# A helical minibinder against an SCF ubiquitin ligase subunit

The binder covered a largely helical surface on a subunit of the SCF E3 ubiquitin ligase complex, where hydrophobic side chains lie among polar and charged ones. All structures and binding outcomes here were predicted by computer, not measured.

Target sequence: MSEIKLLSSDQATITVEKSVAERSILIKNMLEDVGEVTEAIPIPNVNENVLKKVIEWCEHHKGDPPAQADDDSDSRKKSSDIDEWDQKFMQVDQEMLFEIILAANYLDIKPLLDVGCKTVANMIKGKSPEEIRKTFNIQNDFTPDEEEQIRRENEWAEDR

Starting binder, 85 residues: DDELDEFVEWFKDFAYEEYRKFSKKGGGKARKIALIIIEQVIDVFRRILEVVRDLGGDDDPFSQYILLIIIALKILRKMFRRRQR

Folding the sequences together gives this model.
């Protein structure tokens, strides 16, 4: 009765407590509009592995106060605001990290999105451009010519 | 802000061209999914940039900005490959 089903982008069904799933404002609004839902709720663009990680986070935080649209403390911009459990949760490979962040943005889970964005920002802060290239392994995916083209298309940002 | 709007439009065009490189099948549903993914990436990297600026200590903010764009494109390229093949 208090459980719902989510359908991942790769067609896996995950059963989750309604209260856990409602940490997602997107899912909460859908359930309020439709009422009782018996079929799985499709979650496009989020595969099973990523969805399970997001649900794991929501289960740990299910006792937290609900997110509010006009919460004046919603940014949590300092890195010292990331608790130890969340820091360990974000110790995943880079692909999974970005998939979690994108899923949190799509599902409207602001606290998870904030923790993820702070994690990436901390990976960049205080590093030289060469260190950032190594951290994100950019050289395997972009040639120097491709990087130069991107730089030229964005030269307007240099003098801001 | 006109400059931010120009960036968003440039990024959408560039990201969609990356989608086309890996998908010649071009269905309306696949295109809609690609546009959703592009919008999510724009939103996320905009927020990451804000957090980086708020943490302070930017020695070379333009180089960091360019690298963030490159990282976003790397992620898009990989996501498009997974969904097409």
């Amino acid at each position: 009765m208090s459980e719902i089903k989510l359908l991942s982008s790769d067609q896996a069904t995950i059963t989750v407590e309604k209260s856990v799933a409602e940490r997602s404002i997107l899912i909460k609004n859908m359930l309020e509009d439709v009422g009782e839902v018996t079929e799985a709720i499709p979650i496009p663009n989020v595969n099973e592995n990523v969805l399970k990680k997001v649900i794991e986070w929501c289960e740990h935080h299910k006792g937290d106060p609900p997110a509010q649209a006009d919460d004046d403390s919603d940014s949590r911009k300092k890195s010292s605001d990331i608790d130890e459990w969340d820091q360990k949760f974000m110790q995943v490979d880079q692909e999974m990290l970005f998939e979690i962040i994108l899923a949190a943005n799509y599902l409207d889970i602001k606290p998870l999105l904030d923790v993820g964005c702070k994690t990436v920002a901390n990976m960049i802060k205080g590093k030289s451009p060469e260190e950032i290239r190594k951290t994100f392994n950019i050289q395997n995916d972009f040639t120097p010519d491709e990087e130069e083209q991107i730089r030229r298309e964005n030269e307007w940002a240099e003098d801001r | 802000d006109d400059e931010l709007d120009e960036f968003v439009e440039w990024f959408k065009d560039f990201a969609y061209e990356e989608y086309r490189k890996f998908s010649k099948k071009g269905g309306g549903k696949a295109r809609k999914i690609a546009l959703i993914i592009i919008e999510q990436v724009i939103d996320v990297f905009r927020r990451i940039l804000e957090v980086v600026r708020d943490l302070g200590g930017d020695d070379d903010p333009f180089s960091q900005y360019i690298l963030l764009i490159i990282i976003a494109l790397k992620i898009l390229r990989k996501m498009f490959r997974r969904r097409q093949r």

Mutated positions belong to the binder, and their contact partners to the target. The starting design was the first lead.

## The hydrophobic centre and its rim

The first mutant combined V44L, F45L and Y65F. Val44 had rested against target Ile101, Leu102 and Asn105, Phe45 against Phe98, and Tyr65 against Asn154, Trp156 and Ala157. Introducing these mutations sharply lowered predicted affinity. No reliable pose emerged, so the contacts could not explain the loss.

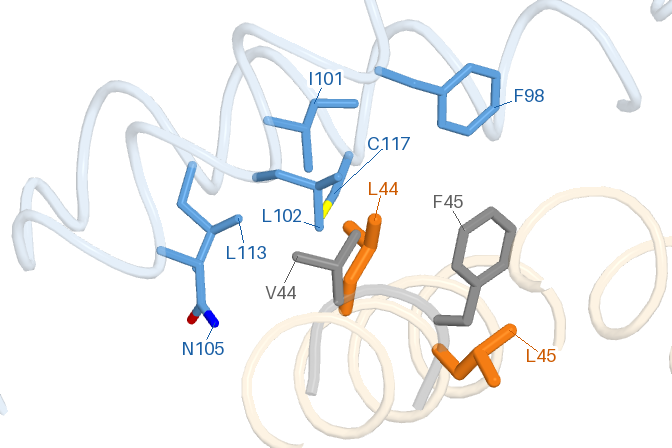
V44L and F45L near target Phe98, Ile101, Leu102 and Asn105, with old side chains gray, new ones orange and target residues blue. The close-ups each come from a single predicted structure, whose polar contacts are dashed; the text follows the consensus of the predictions, so the two can differ.

Next came V51A, L55A and F62H. Val51 had touched target Lys118 and Ala121, Leu55 Ala121 and Lys125, and Phe62 residues from Arg151 to Glu158. With these installed, the binder was predicted to be about equivalent, and the lead stayed. Ala51 met Cys117, Ala55 grazed Lys125, and His62 hydrogen-bonded to the Trp156 backbone, perhaps offsetting lost hydrophobic contact.

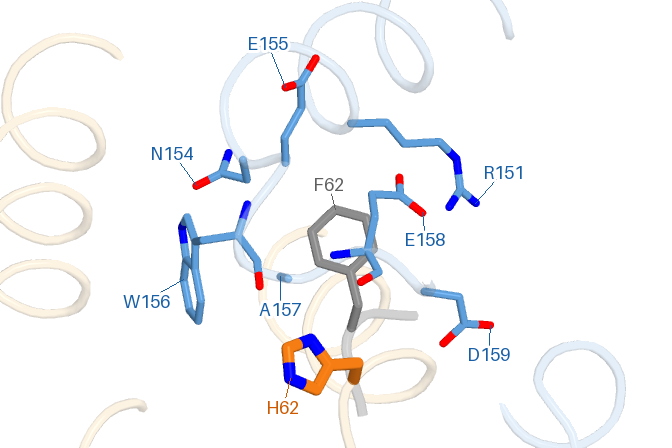
F62H beside target Asn154, Trp156 and Ala157.

E3V, Q40V and K74Y followed. Glu3 had touched target Trp156, Gln40 had hydrogen-bonded to Asn105 and the Tyr106 backbone, and Lys74 had paired with Asp141 and bonded to the Phe136 and Asn137 backbones. The mutant was expected to bind far worse. Val40 and Tyr74 still touched the target but lost those polar bonds, a plausible cause.

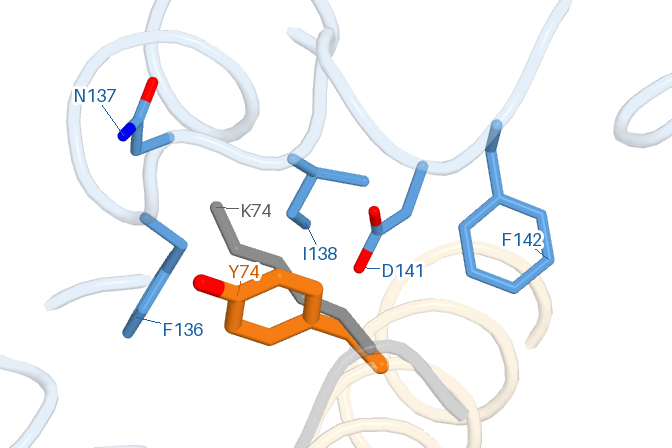
K74Y near target Phe136, Asn137 and Asp141.

V51L and F62W enlarged the residues facing target Lys118 and Ala121, and Arg151 to Glu158, respectively. In the model, this variant engaged about as strongly as the current lead and was not kept. Leu51 met Cys117 and Lys118, while Trp62 only brushed Ala157, suggesting that Phe62's broad contact was dispensable.

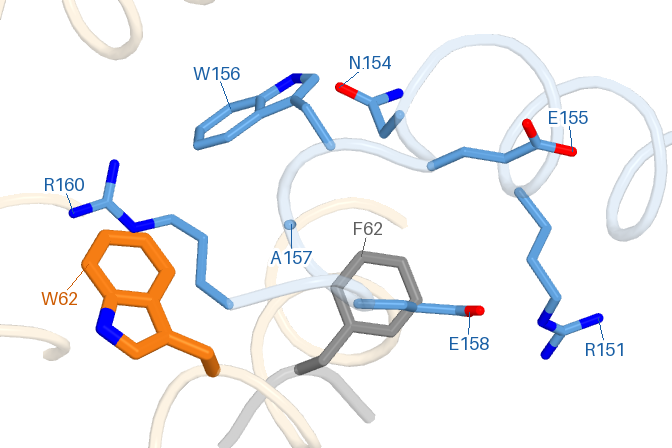
F62W near target Trp156 and Ala157.

## Helix 3 and the target's C-terminal region

I66M, L73F and R82E altered Ile66, against target Arg151; Leu73, against Phe142 and Ile150; and Arg82, salt-bridged to Glu95 and Glu99. Set against the current lead, predicted binding was inferior. Met66 moved to Ile150 and Asn154, and Phe73 kept only Phe142. Glu82 sat near Glu95, probably turning attraction into repulsion.

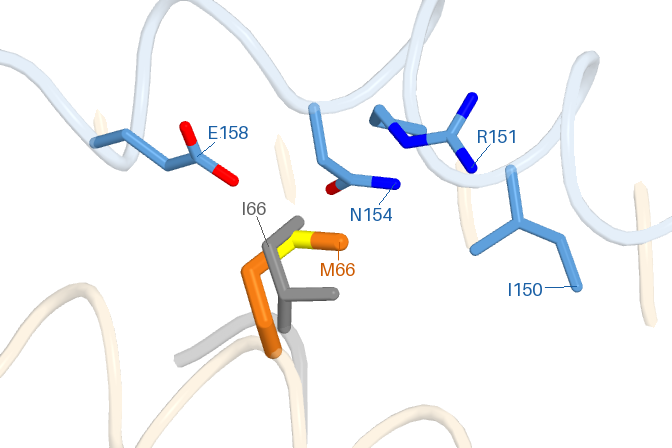
I66M among target Ile150, Arg151 and Asn154.

E3K and L73Y replaced Glu3, beside target Trp156, and Leu73, beside Phe142 and Ile150. Introducing them lowered computed affinity. Lys3 made only glancing contacts. Tyr73 kept both partners, but binder Arg77 lost its bond to the Asp141 backbone, so the ring may have disturbed its neighbours.

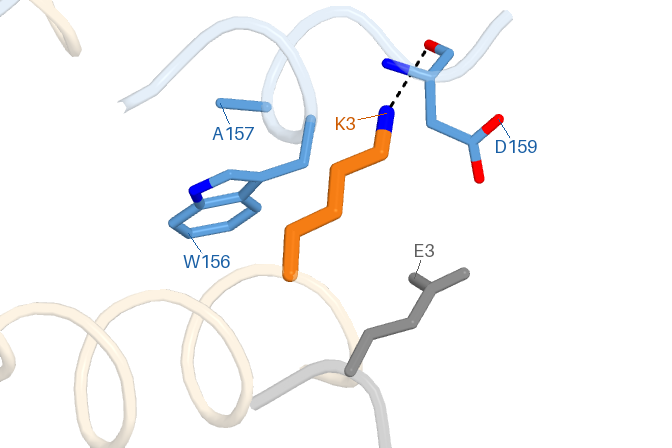
E3K near target Trp156, Ala157 and Asp159, with the old binder overlaid on the new pose.

## Polar contacts along the interface

I33R and Q40N changed Ile33, which had grazed target Asn45, and Gln40, which had bonded to Asn105 and the Tyr106 backbone. With both installed, the binder was predicted to be superior and became the current lead. Asn40 retained Asn105 and bonded to the Leu102 backbone, while binder Arg83 gained a bond to Asn45. Arg33 had no lasting partner in this model. The shorter amide may have fitted better, though neither mutation was tested alone.

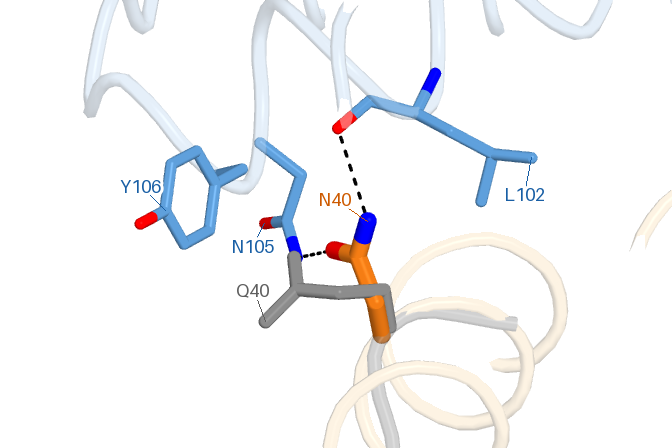
Q40N beside target Leu102, Asn105 and Tyr106.

W10L, V51E and K74Q came next. Trp10 had bonded to target Glu153 and touched Asn154, Val51 had met Lys118 and Ala121, and Lys74 had held Asp141 and nearby backbone. This mutant was expected to bind better, and all three mutations were carried forward. Leu10 stayed against Glu153, Glu51 lay along Cys117 and Lys118 despite nearby acidic Asp114, and Gln74 met Ile138, Asp141 and Phe142. Binder Phe14 gained Gln149 and Ile150, perhaps given room by the smaller Leu10, and Glu3 paired with Arg160. Lysine's bonds at 74 were evidently not essential.

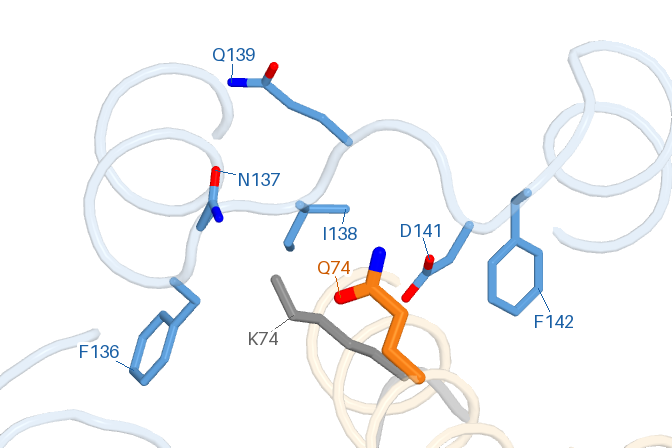
K74Q near target Ile138, Asp141 and Phe142.

E51L, D54W and L73V replaced Glu51, against target Cys117 and Lys118; Asp54, without a regular partner; and Leu73, against Phe142. The modelled variant engaged less strongly than the current lead. Leu51 and Val73 kept those partners and Trp54 reached target Lys78, but binder Arg47 lost its salt bridge to Asp114, which may have contributed.

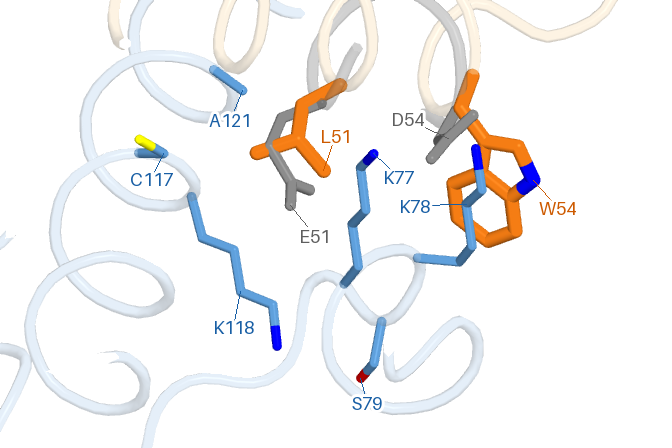
E51L and D54W near target Lys78, Cys117 and Lys118.

## The connecting loop and adjoining helices

G56K, Q64Y and K78R altered Gly56, whose backbone bonded to target Lys125; Gln64, against Ile124; and Lys78, paired with Glu95. Compared with the current lead, predicted binding was weaker. Tyr64 added Ile132 and a bond to the Lys127 backbone, but Lys56 only skimmed Lys125 and Arg78 had no stable partner. Those losses probably outweighed the gains.

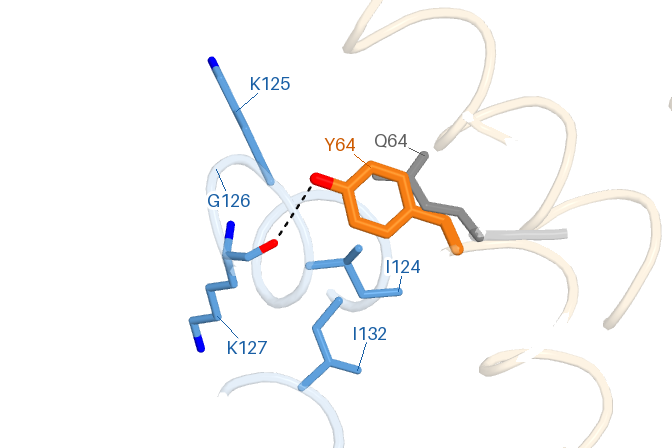
Q64Y near target Ile124, Lys127 and Ile132.

I66L, I70V and I71V changed isoleucines touching, respectively, target Asn154; Phe142 and Ile150; and Phe98, Phe136 and Ile138. Introducing them left predicted affinity about unchanged, and the lead stayed. Leu66 took up Ile150, Val70 met Ile138, Asp141 and Phe142, and Val71 kept its partners. Similar aliphatic side chains apparently covered this patch comparably.

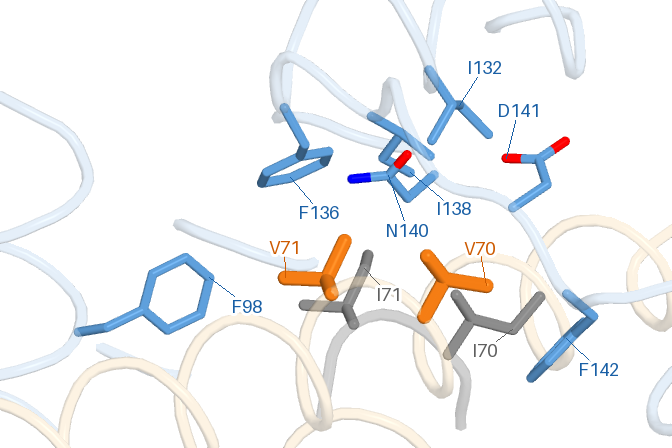
I70V and I71V near target Phe98, Phe136, Ile138 and Phe142.

E51L was then paired with D54N. Glu51 had lain along target Cys117 and Lys118, and Asp54 had been essentially free. With these installed, the binder was predicted to be inferior. Leu51 kept the same partners and Asn54 found none. Both mutations removed negative charge near a lysine-rich surface, possibly weakening longer-range attraction.

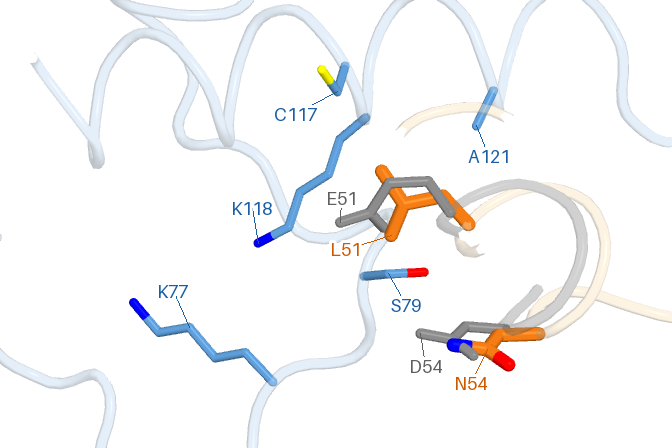
E51L and D54N near target Lys77, Cys117 and Lys118.

## Helix 2 and the Phe142 patch

N40V, I48M and L55S replaced Asn40, bonded to target Leu102 and Asn105; Ile48, against Cys117 and Val120; and Leu55, against Ala121, Asn122 and Lys125. The mutant was expected to bind far worse. Met48 additionally reached Phe98, but Ser55 scarcely met Lys125. Val40 lost the hydrogen bonds, and binder Asp43 lost its own to Asn105. Both Val40 mutants fared badly, suggesting that this site needed a polar partner.

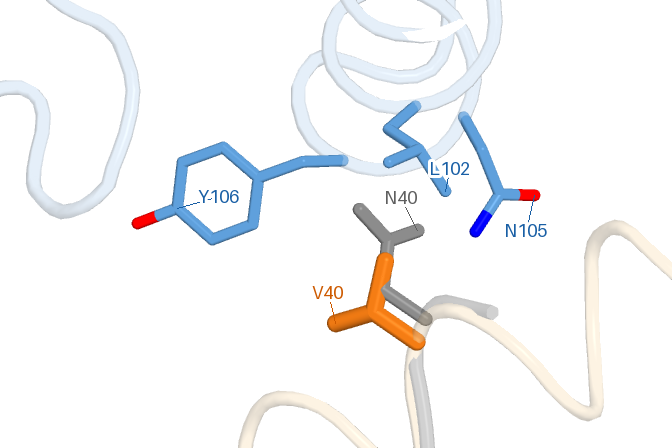
N40V beside target Leu102, Asn105 and Tyr106.

D54Q, I71V and Q74Y changed the unengaged Asp54; Ile71, against target Phe98, Phe136 and Ile138; and Gln74, against Ile138, Asp141 and Phe142. This variant was computed to engage less strongly than the current lead. Gln54 stayed free, Val71 lost Ile138, and Tyr74 kept glutamine's partners. Since Val71 had been tolerated before, the tyrosine or the lost charge seemed likelier causes.

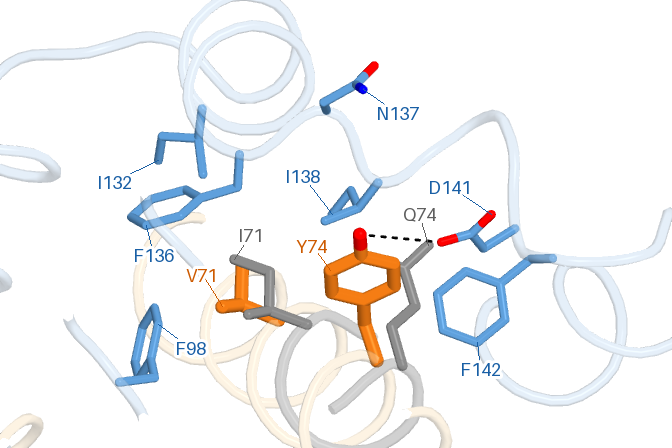
Q74Y and I71V near target Phe98, Phe136, Asp141 and Phe142.

R47H and L55V altered Arg47, which touched target Leu113 and paired with Asp114, and Leu55, against Ala121, Asn122 and Lys125. Set against the current lead, modelled binding was inferior. His47 kept only Leu113, and Val55 only Lys125. Alanine at 55 had been tolerated in an earlier combination, pointing tentatively to the lost salt bridge.

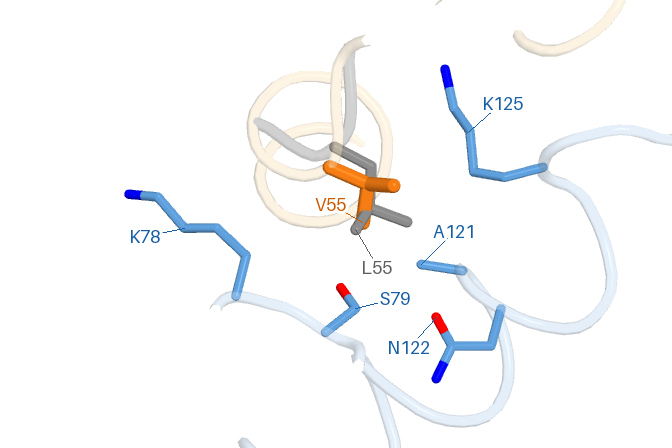
L55V near target Ala121, Asn122 and Lys125.

I37A and I66R replaced Ile37, against target Asn45, and Ile66, against Asn154. Introducing them reduced predicted affinity. Ala37 lost its contact. Arg66 reached Phe142 and paired with Glu147, but binder Glu3 lost Arg160 and Leu10 lost Glu153, so the new bridge may have come at helix 1's expense.

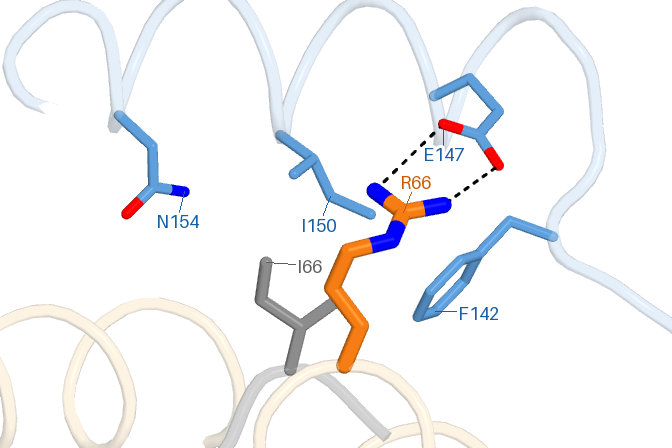
I66R near target Phe142, Glu147 and Asn154.

## What this surface favors

The best design carried W10L, I33R, Q40N, V51E and K74Q. It was predicted to bind far better than the start, with a confidently modelled interface in which Arg33 bonded to target Asn45.

Final binder: DDELDEFVELFKDFAYEEYRKFSKKGGGKARKRALIIIENVIDVFRRILEEVRDLGGDDDPFSQYILLIIIALQILRKMFRRRQR

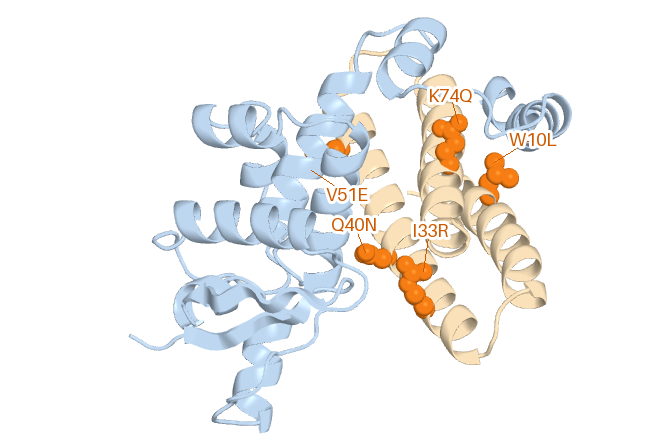
The final complex, with the target pale blue, the binder pale orange and side chains differing from the start as orange spheres.

The predictions favored a largely aliphatic centre: binder Val41, Val44 and Ile48 against target Leu102, Ile101 and Val120, and Leu67, Ile70, Ile71 and Leu73 against Ile132, Phe136 and Phe142. On helix 1, they favored Leu10 and Phe14 beside target Glu153 and Ile150.

Around that centre, they favored amides at binder positions 40 and 74, acids at 51 and 54, and Gly56 in the loop. The best design also kept binder Arg47, Arg77, Lys78 and Arg82 opposite target Asp114, Glu146, Glu95 and Glu99. Position 62 appeared permissive.

Because mutations always came in groups, individual preferences remained inferences. The predictions argued against valine at 40, tyrosine at 74, replacing Leu73, reversing the charge at 82, and making V44L, F45L and Y65F together.